Student: The target is a DUF2017 family protein from Naasia.

Target sequence: MTGFARVGPVLERHFDGQERALLRRLCEELAELMESAGDPAEVVPGDRVVARLLPDPYPDDAAASTEFQGFVRSRLAEDKAGTVRALAHDLSSGDADVGVLVRLDEQRIEVWLRGLTDLRLALFERAEEEWDRSQRRSLEQLLDWLGWLLSDLLDQLDG

Starting minibinder sequence: MNYKKAKKLFRYLFFGLKKEHPGIDPTFLANYAAFQAIDAAKDELSFSEKKKLYKDAEKLAKELQ

Folding the sequences together gives this model.
């Protein structure tokens, strides 16, 4: 697999039409889920992805847990939706049937690290729920690809 | 993802969250970012490495207050 390459101040990678369409769809689906989860007027009972991405960090502190649920949770959900929508936008060009050369400066790299992390966590939960063996295997391959991409991006950064 | 990469990811997640949410307690954001980085590493981190990351995350948050 071809990874990101440093070209001057930016990182570049070509995403073919299939990679592009798939990653955009994942981003859009997660964004819609996070927008729904952050809306206090919408009840989304028992969604494993929501639980994974918006966990209560204070299970043993009722006052802190109440503050999280009443204020912090919706702000984090909104932030996550915006992040993956920004990632999808980086994959948007005029011709949807061809690939795109993605170019990332420092600010866009942060968006991609955050978005890829959330997409992987979401895919992990969807794969865990999947009963169909063939579909589960497909989700796991996608999870592995996103994991490779995240790791490759991290390798290009000082640390 | 090994510990070195997970720690790098944690730092990017934490500082991104801190920038977007300056009114939220940095200790909460650091623990949250550490949780996300550990979860992204799946089963590749030892218990000792996970504990170290949480400890380093809280130390970093304290230094920034």
């Amino acid at each position: 697999m071809t990874g990101f390459a440093r070209v001057g101040p930016v990182l570049e990678r070509h995403f073919d039409g299939q990679e592009r369409a798939l990653l955009r769809r994942l981003c859009e689906e997660l964004a819609e889920l996070m927008e729904s989860a952050g809306d206090p007027a919408e009840v989304v009972p028992g969604d494993r992805v929501v639980a994974r991405l918006l966990p209560d960090p204070y299970p043993d502190d009722a006052a802190a847990s109440t503050e999280f649920q009443g204020f912090v949770r919706s702000r984090l959900a909104e932030d996550k939706a915006g992040t993956v929508r920004a990632l999808a936008h980086d994959l948007s060009s005029g011709d949807a049937d061809v690939g795109v050369l993605v170019r990332l400066d420092e600010q866009r790299i942060e968006v991609w690290l955050r978005g890829l992390t959330d997409l992987r966590l979401a895919l992990f939960e969807r794969a865990e729920e999947e009963w169909d063996r063939s579909q589960r295997r497909s989700l796991e391959q996608l999870l592995d690809w996103l994991g490779w991409l995240l790791s490759d991006l991290l390798d290009q950064l000082d640390g | 993802m090994n510990y070195k990469k997970a720690k790098k990811l944690f730092r990017y997640l934490f500082f991104g969250l801190k920038k977007e949410h300056p009114g939220i307690d940095p200790t909460f954001l650091a623990n949250y970012a550490a949780f996300q980085a550990i979860d992204a590493a799946k089963d590749e981190l030892s218990f000792s490495e996970k504990k170290k990351l949480y400890k380093d995350a809280e130390k970093l948050a304290k230094e920034l207050q």

All structures and effects discussed here come from computational predictions of the interface, not from measurements.

What happens when the binder takes Lys5Arg and Phe15Arg?

Tutor: The pair is predicted to strengthen binding, so this mutant becomes the working design. Both sit in the binder's first helix. Arg5 keeps the lysine's salt bridge to the target's Asp155 but loses its hydrogen bond to Ser151. Phe15 only grazed the target's Glu110, whereas Arg15 forms salt bridges with Glu106 and Glu110. That charge match is a plausible source of the gain, though neither mutation is tested alone.

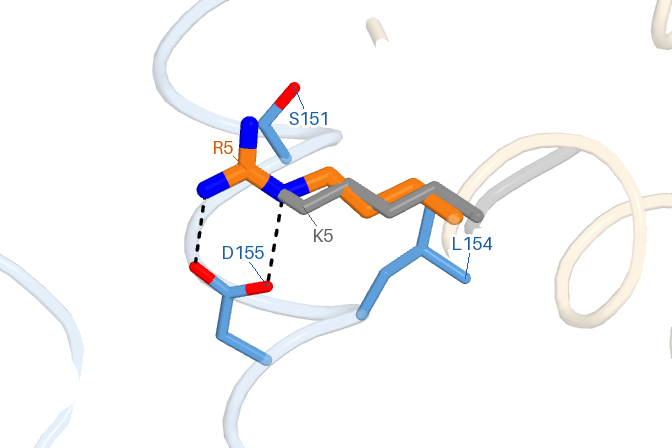
Lys5Arg near the target's Ser151, Leu154 and Asp155, with the old side chain gray, the new one orange and target residues blue. In every panel, a dashed line is a polar contact in that particular model; the text goes by what most predictions agree on, which may be fewer bonds.

Student: What about Arg11Lys, in the same helix?

Tutor: Computed binding is essentially unchanged, and Arg11 stays. The arginine hydrogen-bonds to the backbone of the target's last residue, Gly159, which lysine hardly reaches. That bond apparently matters little.

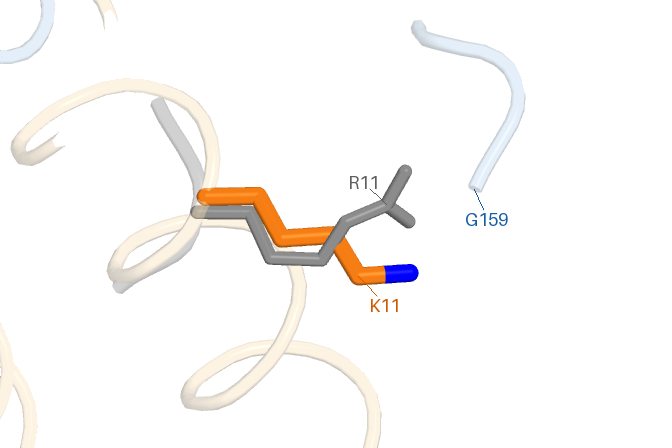
Arg11Lys beside the target's Gly159.

Student: And Tyr32Ile, in the second helix?

Tutor: It is predicted to weaken binding sharply and is discarded. Tyr32 rests against the target's Pro55 and Lys80 and hydrogen-bonds to Lys80 and the Leu53 backbone. Isoleucine touches Pro57 and Leu76 instead, but its short hydrocarbon side chain can replace neither bond, which probably explains much of the loss.

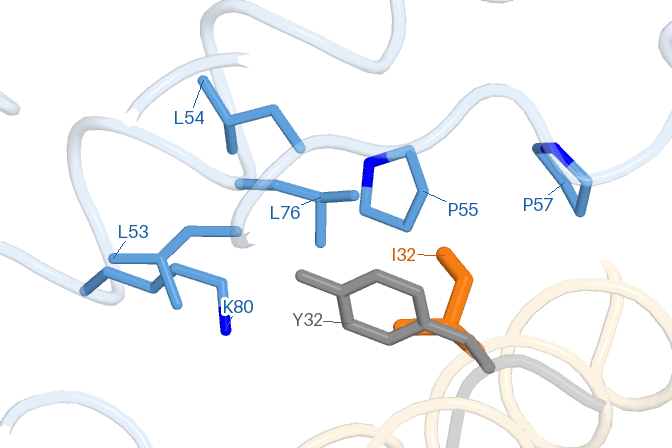
Tyr32Ile among the target's Leu53, Pro55, Pro57, Leu76 and Lys80.

Student: How do Lys8Arg, Leu9Ile and Arg11Tyr fare together?

Tutor: They are strongly disfavored by the calculation, and none is kept. Lys8 had hydrogen-bonded to the backbone of the target's Leu154 and Leu157, Leu9 had nestled against Leu150 and Leu154, and Arg11 had reached Gly159. The mutant has no reliable predicted placement, so there are no new contacts to show which mutation is responsible.

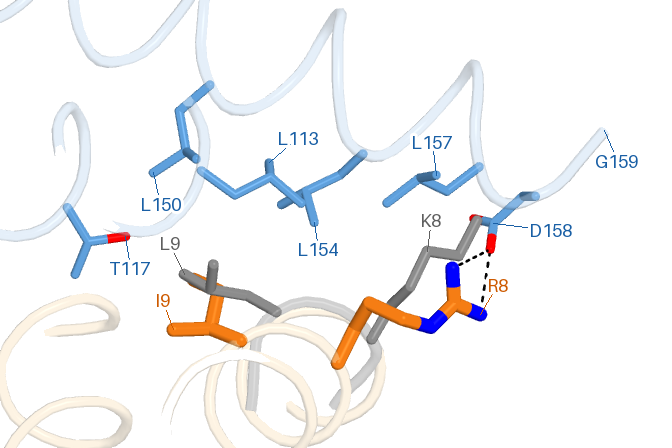
Lys8Arg and Leu9Ile near the target's Leu150, Leu154, Leu157 and Gly159.

Student: What does Ala40Val do, at the end of the second helix?

Tutor: Computed binding goes up, and Val40 joins the working design. Alanine offered only a backbone hydrogen bond to the target's Arg120. Valine keeps it and adds packing against Thr117, Arg120, Leu121 and Leu150. Its two extra methyl groups seem to fill a largely hydrophobic space that alanine left open.

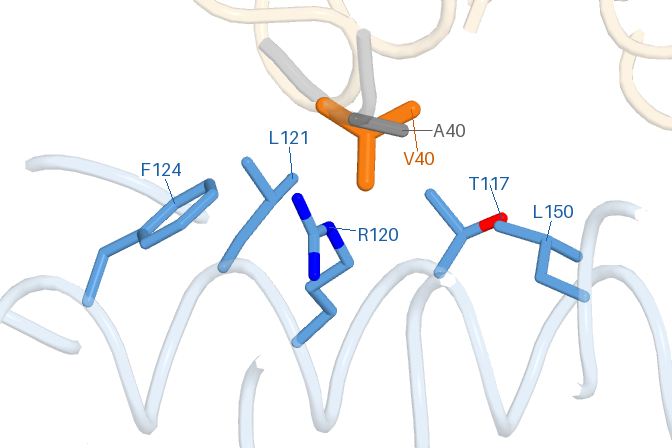
Ala40Val among the target's Thr117, Arg120, Leu121, Phe124 and Leu150.

Student: And Gly16Ala, back in the first helix?

Tutor: It is expected to make no real difference, so glycine remains. Gly16 skims the target's Glu110 and Arg114, while alanine's methyl settles against Arg114. Elsewhere small contacts come and go, perhaps cancelling out.

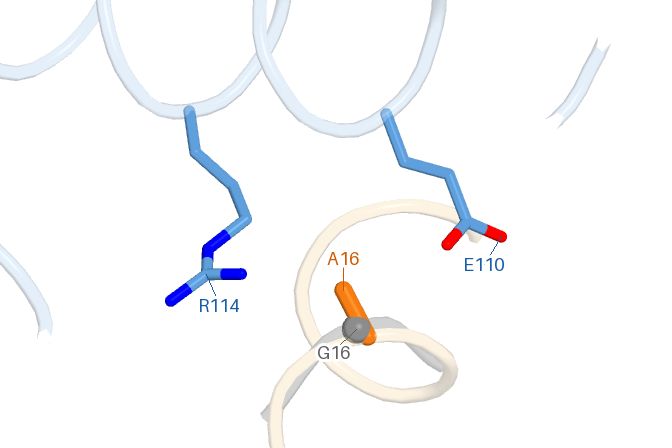
Gly16Ala beside the target's Glu110 and Arg114.

Student: What comes of Arg5Lys, Lys19Arg, Gly23Lys and Phe28Ile?

Tutor: This set is expected to hurt and is dropped. Lys5 regains the hydrogen bond to the target's Ser151, Arg19 preserves a salt bridge to Glu110, and loop position 23 makes no lasting contact either way. The largest change is in the second helix, where Phe28 lay against the target's Pro57, Phe68, Val72 and Leu76. Isoleucine retains only Val72, shifting toward Tyr58 and Glu67. Losing the ring is a likely cause, though it isn't isolated here.

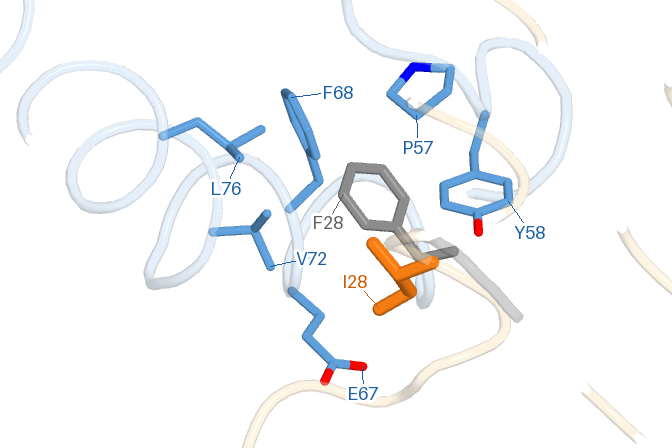
Phe28Ile with the target's Pro57, Tyr58, Glu67, Phe68, Val72 and Leu76.

Student: How about Met1Tyr, Arg5His, Lys8Thr and Leu9Met?

Tutor: Computed binding goes down, so the working design stands. Tyr1 gives up methionine's contact with the target's Leu150, though it gains a backbone hydrogen bond to Ser151. His5 reduces the Asp155 salt bridge to a hydrogen bond. Thr8 bonds to Asp158 instead of the Leu154 and Leu157 backbone, while Met9 touches the same leucines as Leu9. Removing two positive charges near the target's acidic end may be the cost.

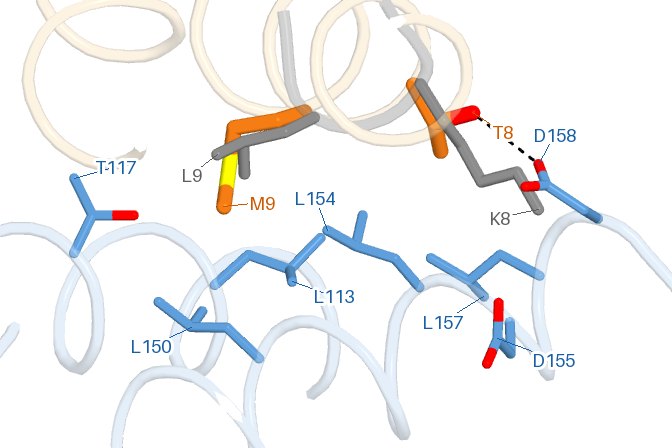
Lys8Thr and Leu9Met near the target's Leu113, Leu150, Leu154, Leu157 and Asp158.

Student: What about Phe28Leu by itself?

Tutor: It is predicted to diminish binding greatly, and Phe28 stays. Leucine touches the target's Pro57 and Tyr58 but loses Phe68, Val72 and Leu76. Together with the isoleucine mutant, this suggests that being hydrophobic isn't enough: the patch seems to need a broad aromatic ring.

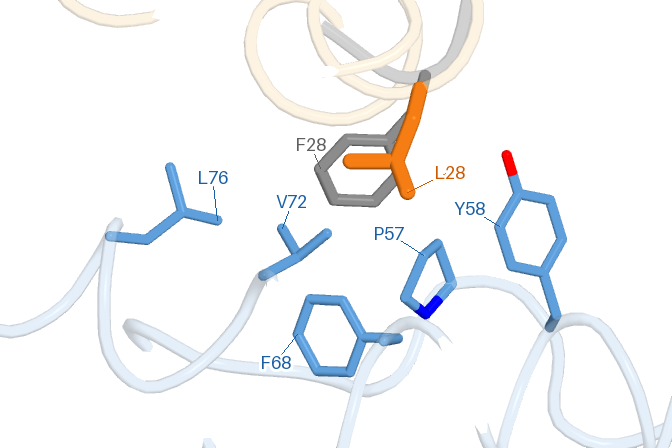
Phe28Leu with the target's Pro57, Tyr58, Phe68, Val72 and Leu76.

Student: And Leu13Val with Val40Leu?

Tutor: The pair is expected to hurt badly and is set aside. Leu13, in the first helix, had leaned on the target's Arg114, and Val40 had fitted between Thr117, Arg120, Leu121 and Leu150. The mutant's position on the target is too uncertain to read contacts from. Leucine might overfill the space at 40, or valine fall short at 13.

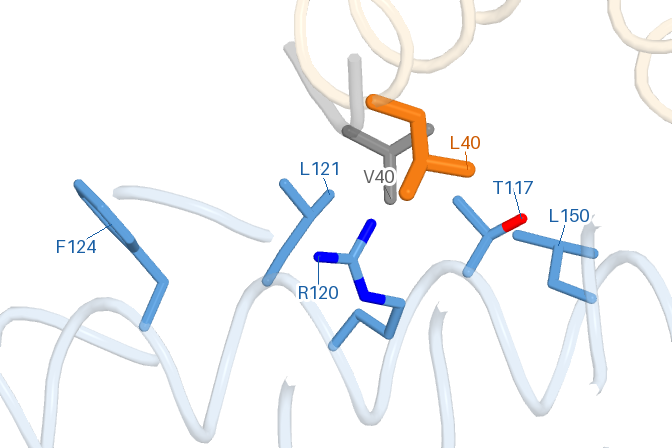
Val40Leu among the target's Thr117, Arg120, Leu121, Phe124 and Leu150.

Student: What happens with Tyr12Arg, Glu20Leu and Phe35Thr?

Tutor: Computed binding falls steeply, and none is retained. The binder also docks differently. Tyr12 had covered the target's Leu113 and Leu157, but Arg12 ends up brushing Pro57 and Tyr58. Leu20 makes no stable contact, whereas Glu20 sat near the target's like-charged Asp79. Position 35 moves from grazing Arg52 to touching Arg114 and hydrogen-bonding to Thr117. With the whole arrangement altered, no single mutation can be blamed.

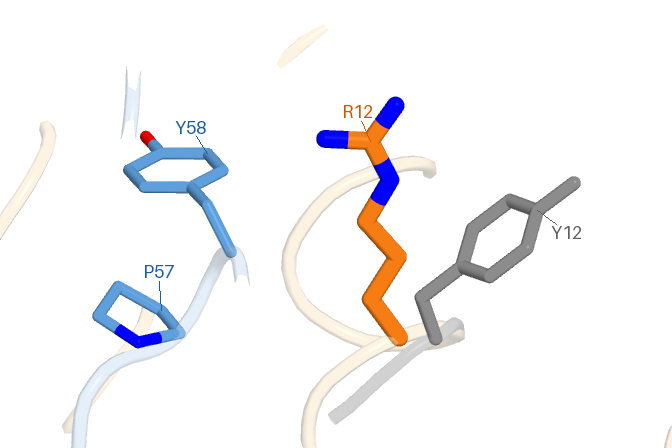
Tyr12Arg near the target's Pro57 and Tyr58, with the old binder superimposed on the new pose.

Student: What does Lys8Glu do alone?

Tutor: It is predicted to weaken binding severely, so Lys8 remains. No dependable bound structure emerges. Lysine donates hydrogen bonds to the backbone of the target's Leu154 and Leu157, where a helix ends. Glutamate cannot do that, and its negative charge would probably be repelled by the target's nearby Asp155 and Asp158.

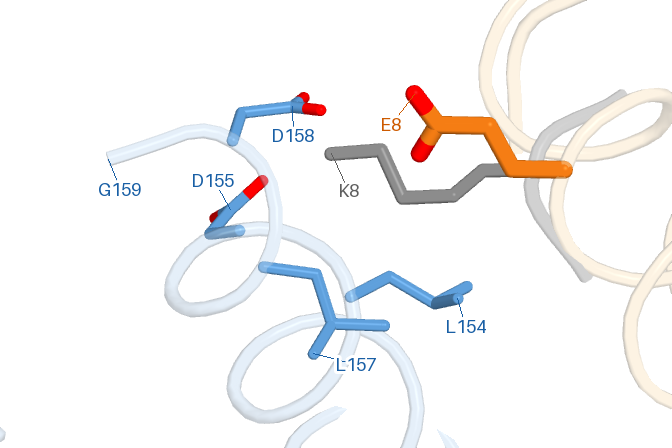
Lys8Glu near the target's Leu154, Asp155, Leu157, Asp158 and Gly159.

Student: And Lys19Arg, Gln36Val and Asp39Pro?

Tutor: The calculation heavily disfavors them, and they are not kept. Arg19 maintains the salt bridge to the target's Glu110. In the second helix, Val36 still touches Leu121 but loses glutamine's hydrogen bond to Asp118 and its contact with Thr117. Pro39 loses aspartate's salt bridge to Arg52. Proline may also distort the helix, which would fit the binder's neighboring Val40 losing some of its packing.

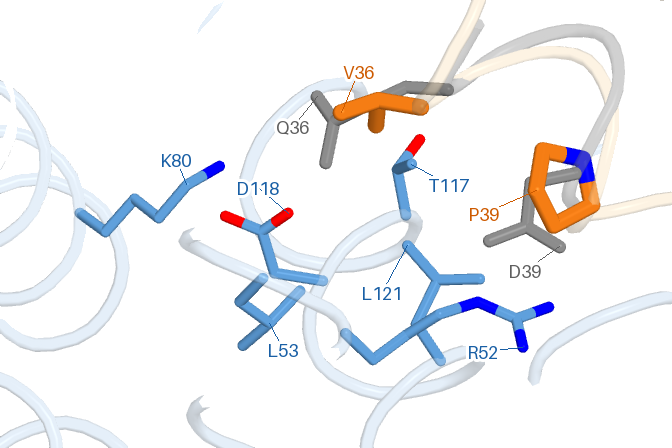
Gln36Val and Asp39Pro near the target's Arg52, Thr117, Asp118 and Leu121.

Student: What about Lys8Ile, Gly16Gln and Lys42Ala?

Tutor: Computed binding goes down a long way, and the mutant is discarded. Ile8 only touches the target's Asp158, giving up both backbone hydrogen bonds. Gln16 reaches Arg114, while Ala42, in the loop after the second helix, loses lysine's contact with Phe124. The effects can't be separated, but the result fits the other mutants lacking Lys8.

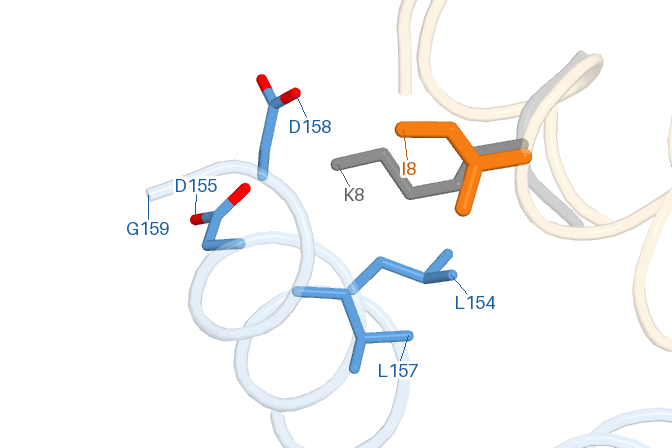
Lys8Ile near the target's Leu154, Asp155, Leu157, Asp158 and Gly159.

Student: How do Arg5Lys, Gly16Ala, His21Phe and Lys42Met fare?

Tutor: They are predicted to boost binding, and all four enter the working design. Lys5 again hydrogen-bonds to the target's Ser151, and Ala16 touches Glu110 and Arg114. In the loop after the first helix, Phe21 lies against Arg75, Leu76 and Asp79 as histidine did, without the hydrogen bond to Asp79. Met42 keeps Phe124 and adds Arg120, plausibly because an uncharged chain sits more comfortably beside arginine than lysine does. Gly16Ala was neutral alone, but the credit can't otherwise be divided.

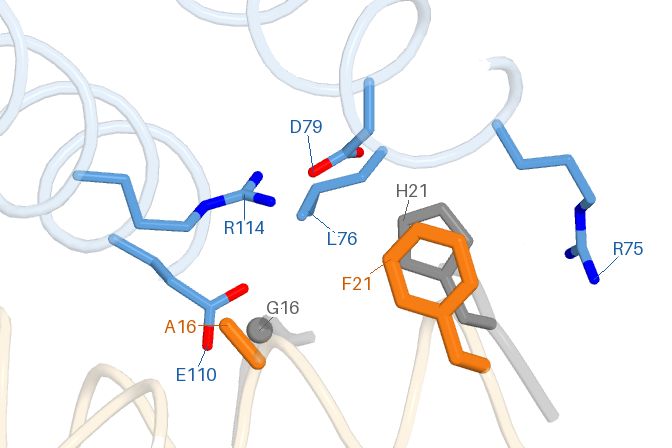
His21Phe and Gly16Ala with the target's Arg75, Leu76, Asp79, Glu110 and Arg114.

Student: What about Ala16Asp, Tyr32Phe, Met42Phe and Glu44Gln?

Tutor: These are expected to hurt a great deal, so none carries forward. Asp16 gains a salt bridge to the target's Arg114 but approaches the negative Asp79 and Glu110. Phe32 still touches Pro55 and Leu76, yet loses tyrosine's hydrogen bonds to Leu53 and Lys80. Phe42 adds contact with Leu143, and Gln44 loses a marginal one with Arg120. Charge repulsion and the missing hydroxyl are both plausible causes, and the latter echoes Tyr32Ile.

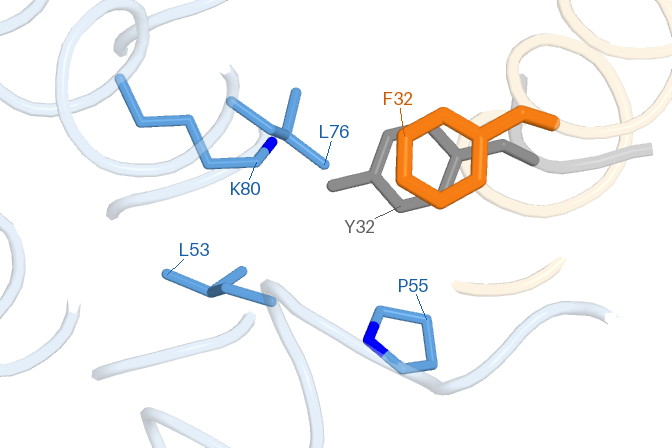
Tyr32Phe among the target's Leu53, Pro55, Leu76 and Lys80.

Student: And Leu17Trp with Ile24Tyr?

Tutor: The prediction is much weaker binding, and both are dropped. Leu17, in the first helix, scarcely met the target's Leu76, while tryptophan presses against Leu76 and Arg114. In the following loop, Tyr24 keeps isoleucine's contact with Val72 and adds a hydrogen bond to Arg75. These added contacts don't explain the loss, though the bulkier rings might strain the fit.

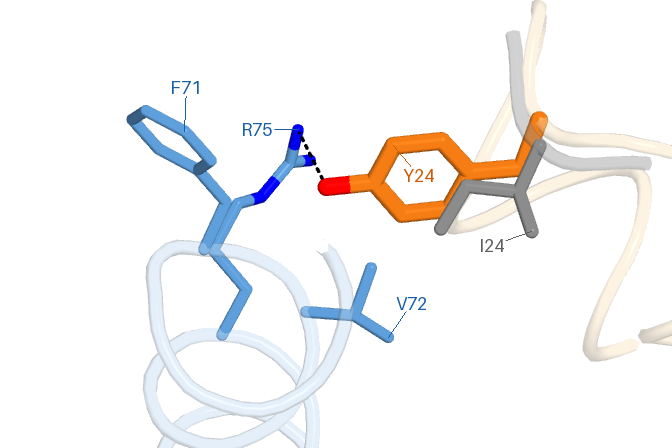
Ile24Tyr near the target's Phe71, Val72 and Arg75.

Student: What do Lys19Arg, Asp56Tyr and Leu64Ala do?

Tutor: The combination is favored by the calculation and becomes the working design. Arg19 keeps lysine's salt bridge to the target's Glu110, though it also nears the positive Arg114. Positions 56 and 64, in the binder's third helix, have no lasting target contact before or after. The binder's Asp39 regains a contact with the target's Leu121, but the contacts offer no clear reason for the gain.

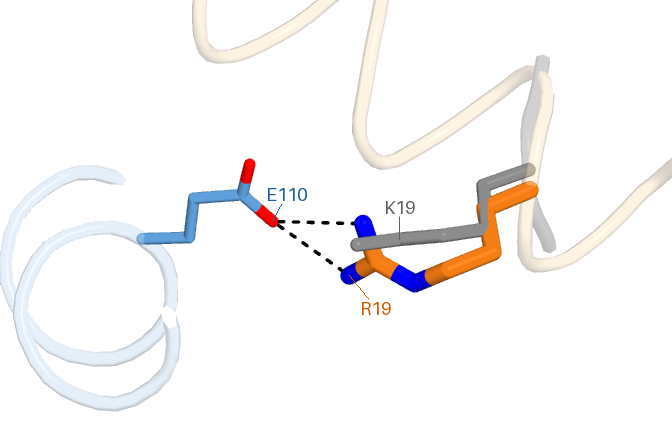
Lys19Arg beside the target's Glu110.

Student: And Leu13Ile with Ala16Lys?

Tutor: This pair is predicted to diminish binding and is left out. Ile13 largely loses leucine's contact with the target's Arg114. Lys16 touches Arg114 as alanine did, but puts a positive charge beside it. Poorer packing, repulsion or both could be responsible.

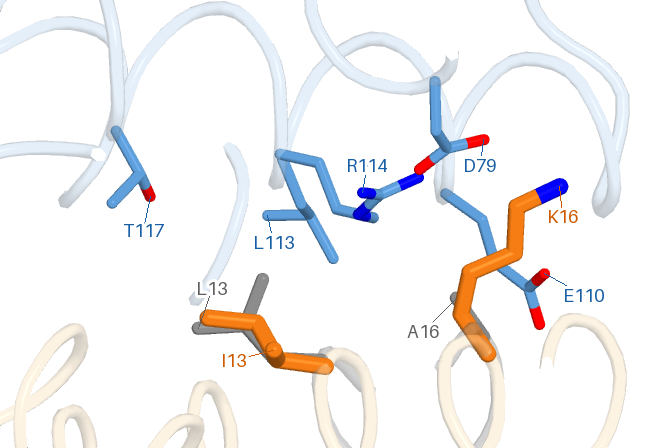
Ala16Lys and Leu13Ile near the target's Asp79, Glu110, Leu113, Arg114 and Thr117.

Student: Which design is best overall?

Tutor: The one carrying Phe15Arg, Gly16Ala, Lys19Arg, His21Phe, Ala40Val, Lys42Met, Asp56Tyr and Leu64Ala, with position 5 back at lysine. It is predicted to bind far more strongly than the starting design, and its interface is modelled with confidence.

Its sequence is: MNYKKAKKLFRYLFRALKREFPGIDPTFLANYAAFQAIDVAMDELSFSEKKKLYKYAEKLAKEAQ

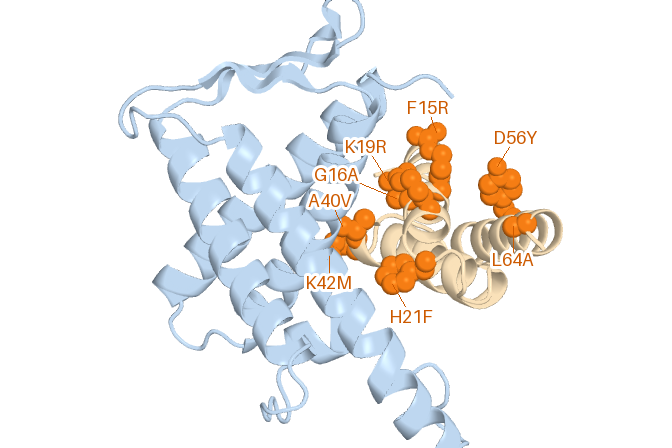
The final complex, with the target pale blue, the binder pale orange and side chains that differ from the start as orange spheres.

Student: So what does this target want from a binder?

Tutor: The predictions favor positive residues along the first helix: Lys8 on the target's backbone at Leu154 and Leu157, lysine or arginine at 5 for Asp155, and Arg15 and Arg19 for the acidic patch around Glu110. Between them, the binder's Leu9 and Tyr12 cover the target's leucines, while Leu13 and a small, neutral residue at 16 sit beside its Arg114.

On the second helix, they favor Phe28's ring against the target's Pro57 and Phe68, Tyr32's hydrogen bonds to Leu53 and Lys80, and a compact Val40 between Thr117, Leu121 and Leu150. The binder's Gln36 and Asp39 supply polar partners for the target's Asp118 and Arg52, with Phe21 and Met42 adding packing from the loops.

The clearest things to avoid are an acid at binder position 8 and aliphatic replacements at 28 or 32. Judging only from combined mutations, the predictions also disfavor charge at 16, bulkier residues at 17, 24 or 40, and proline at 39.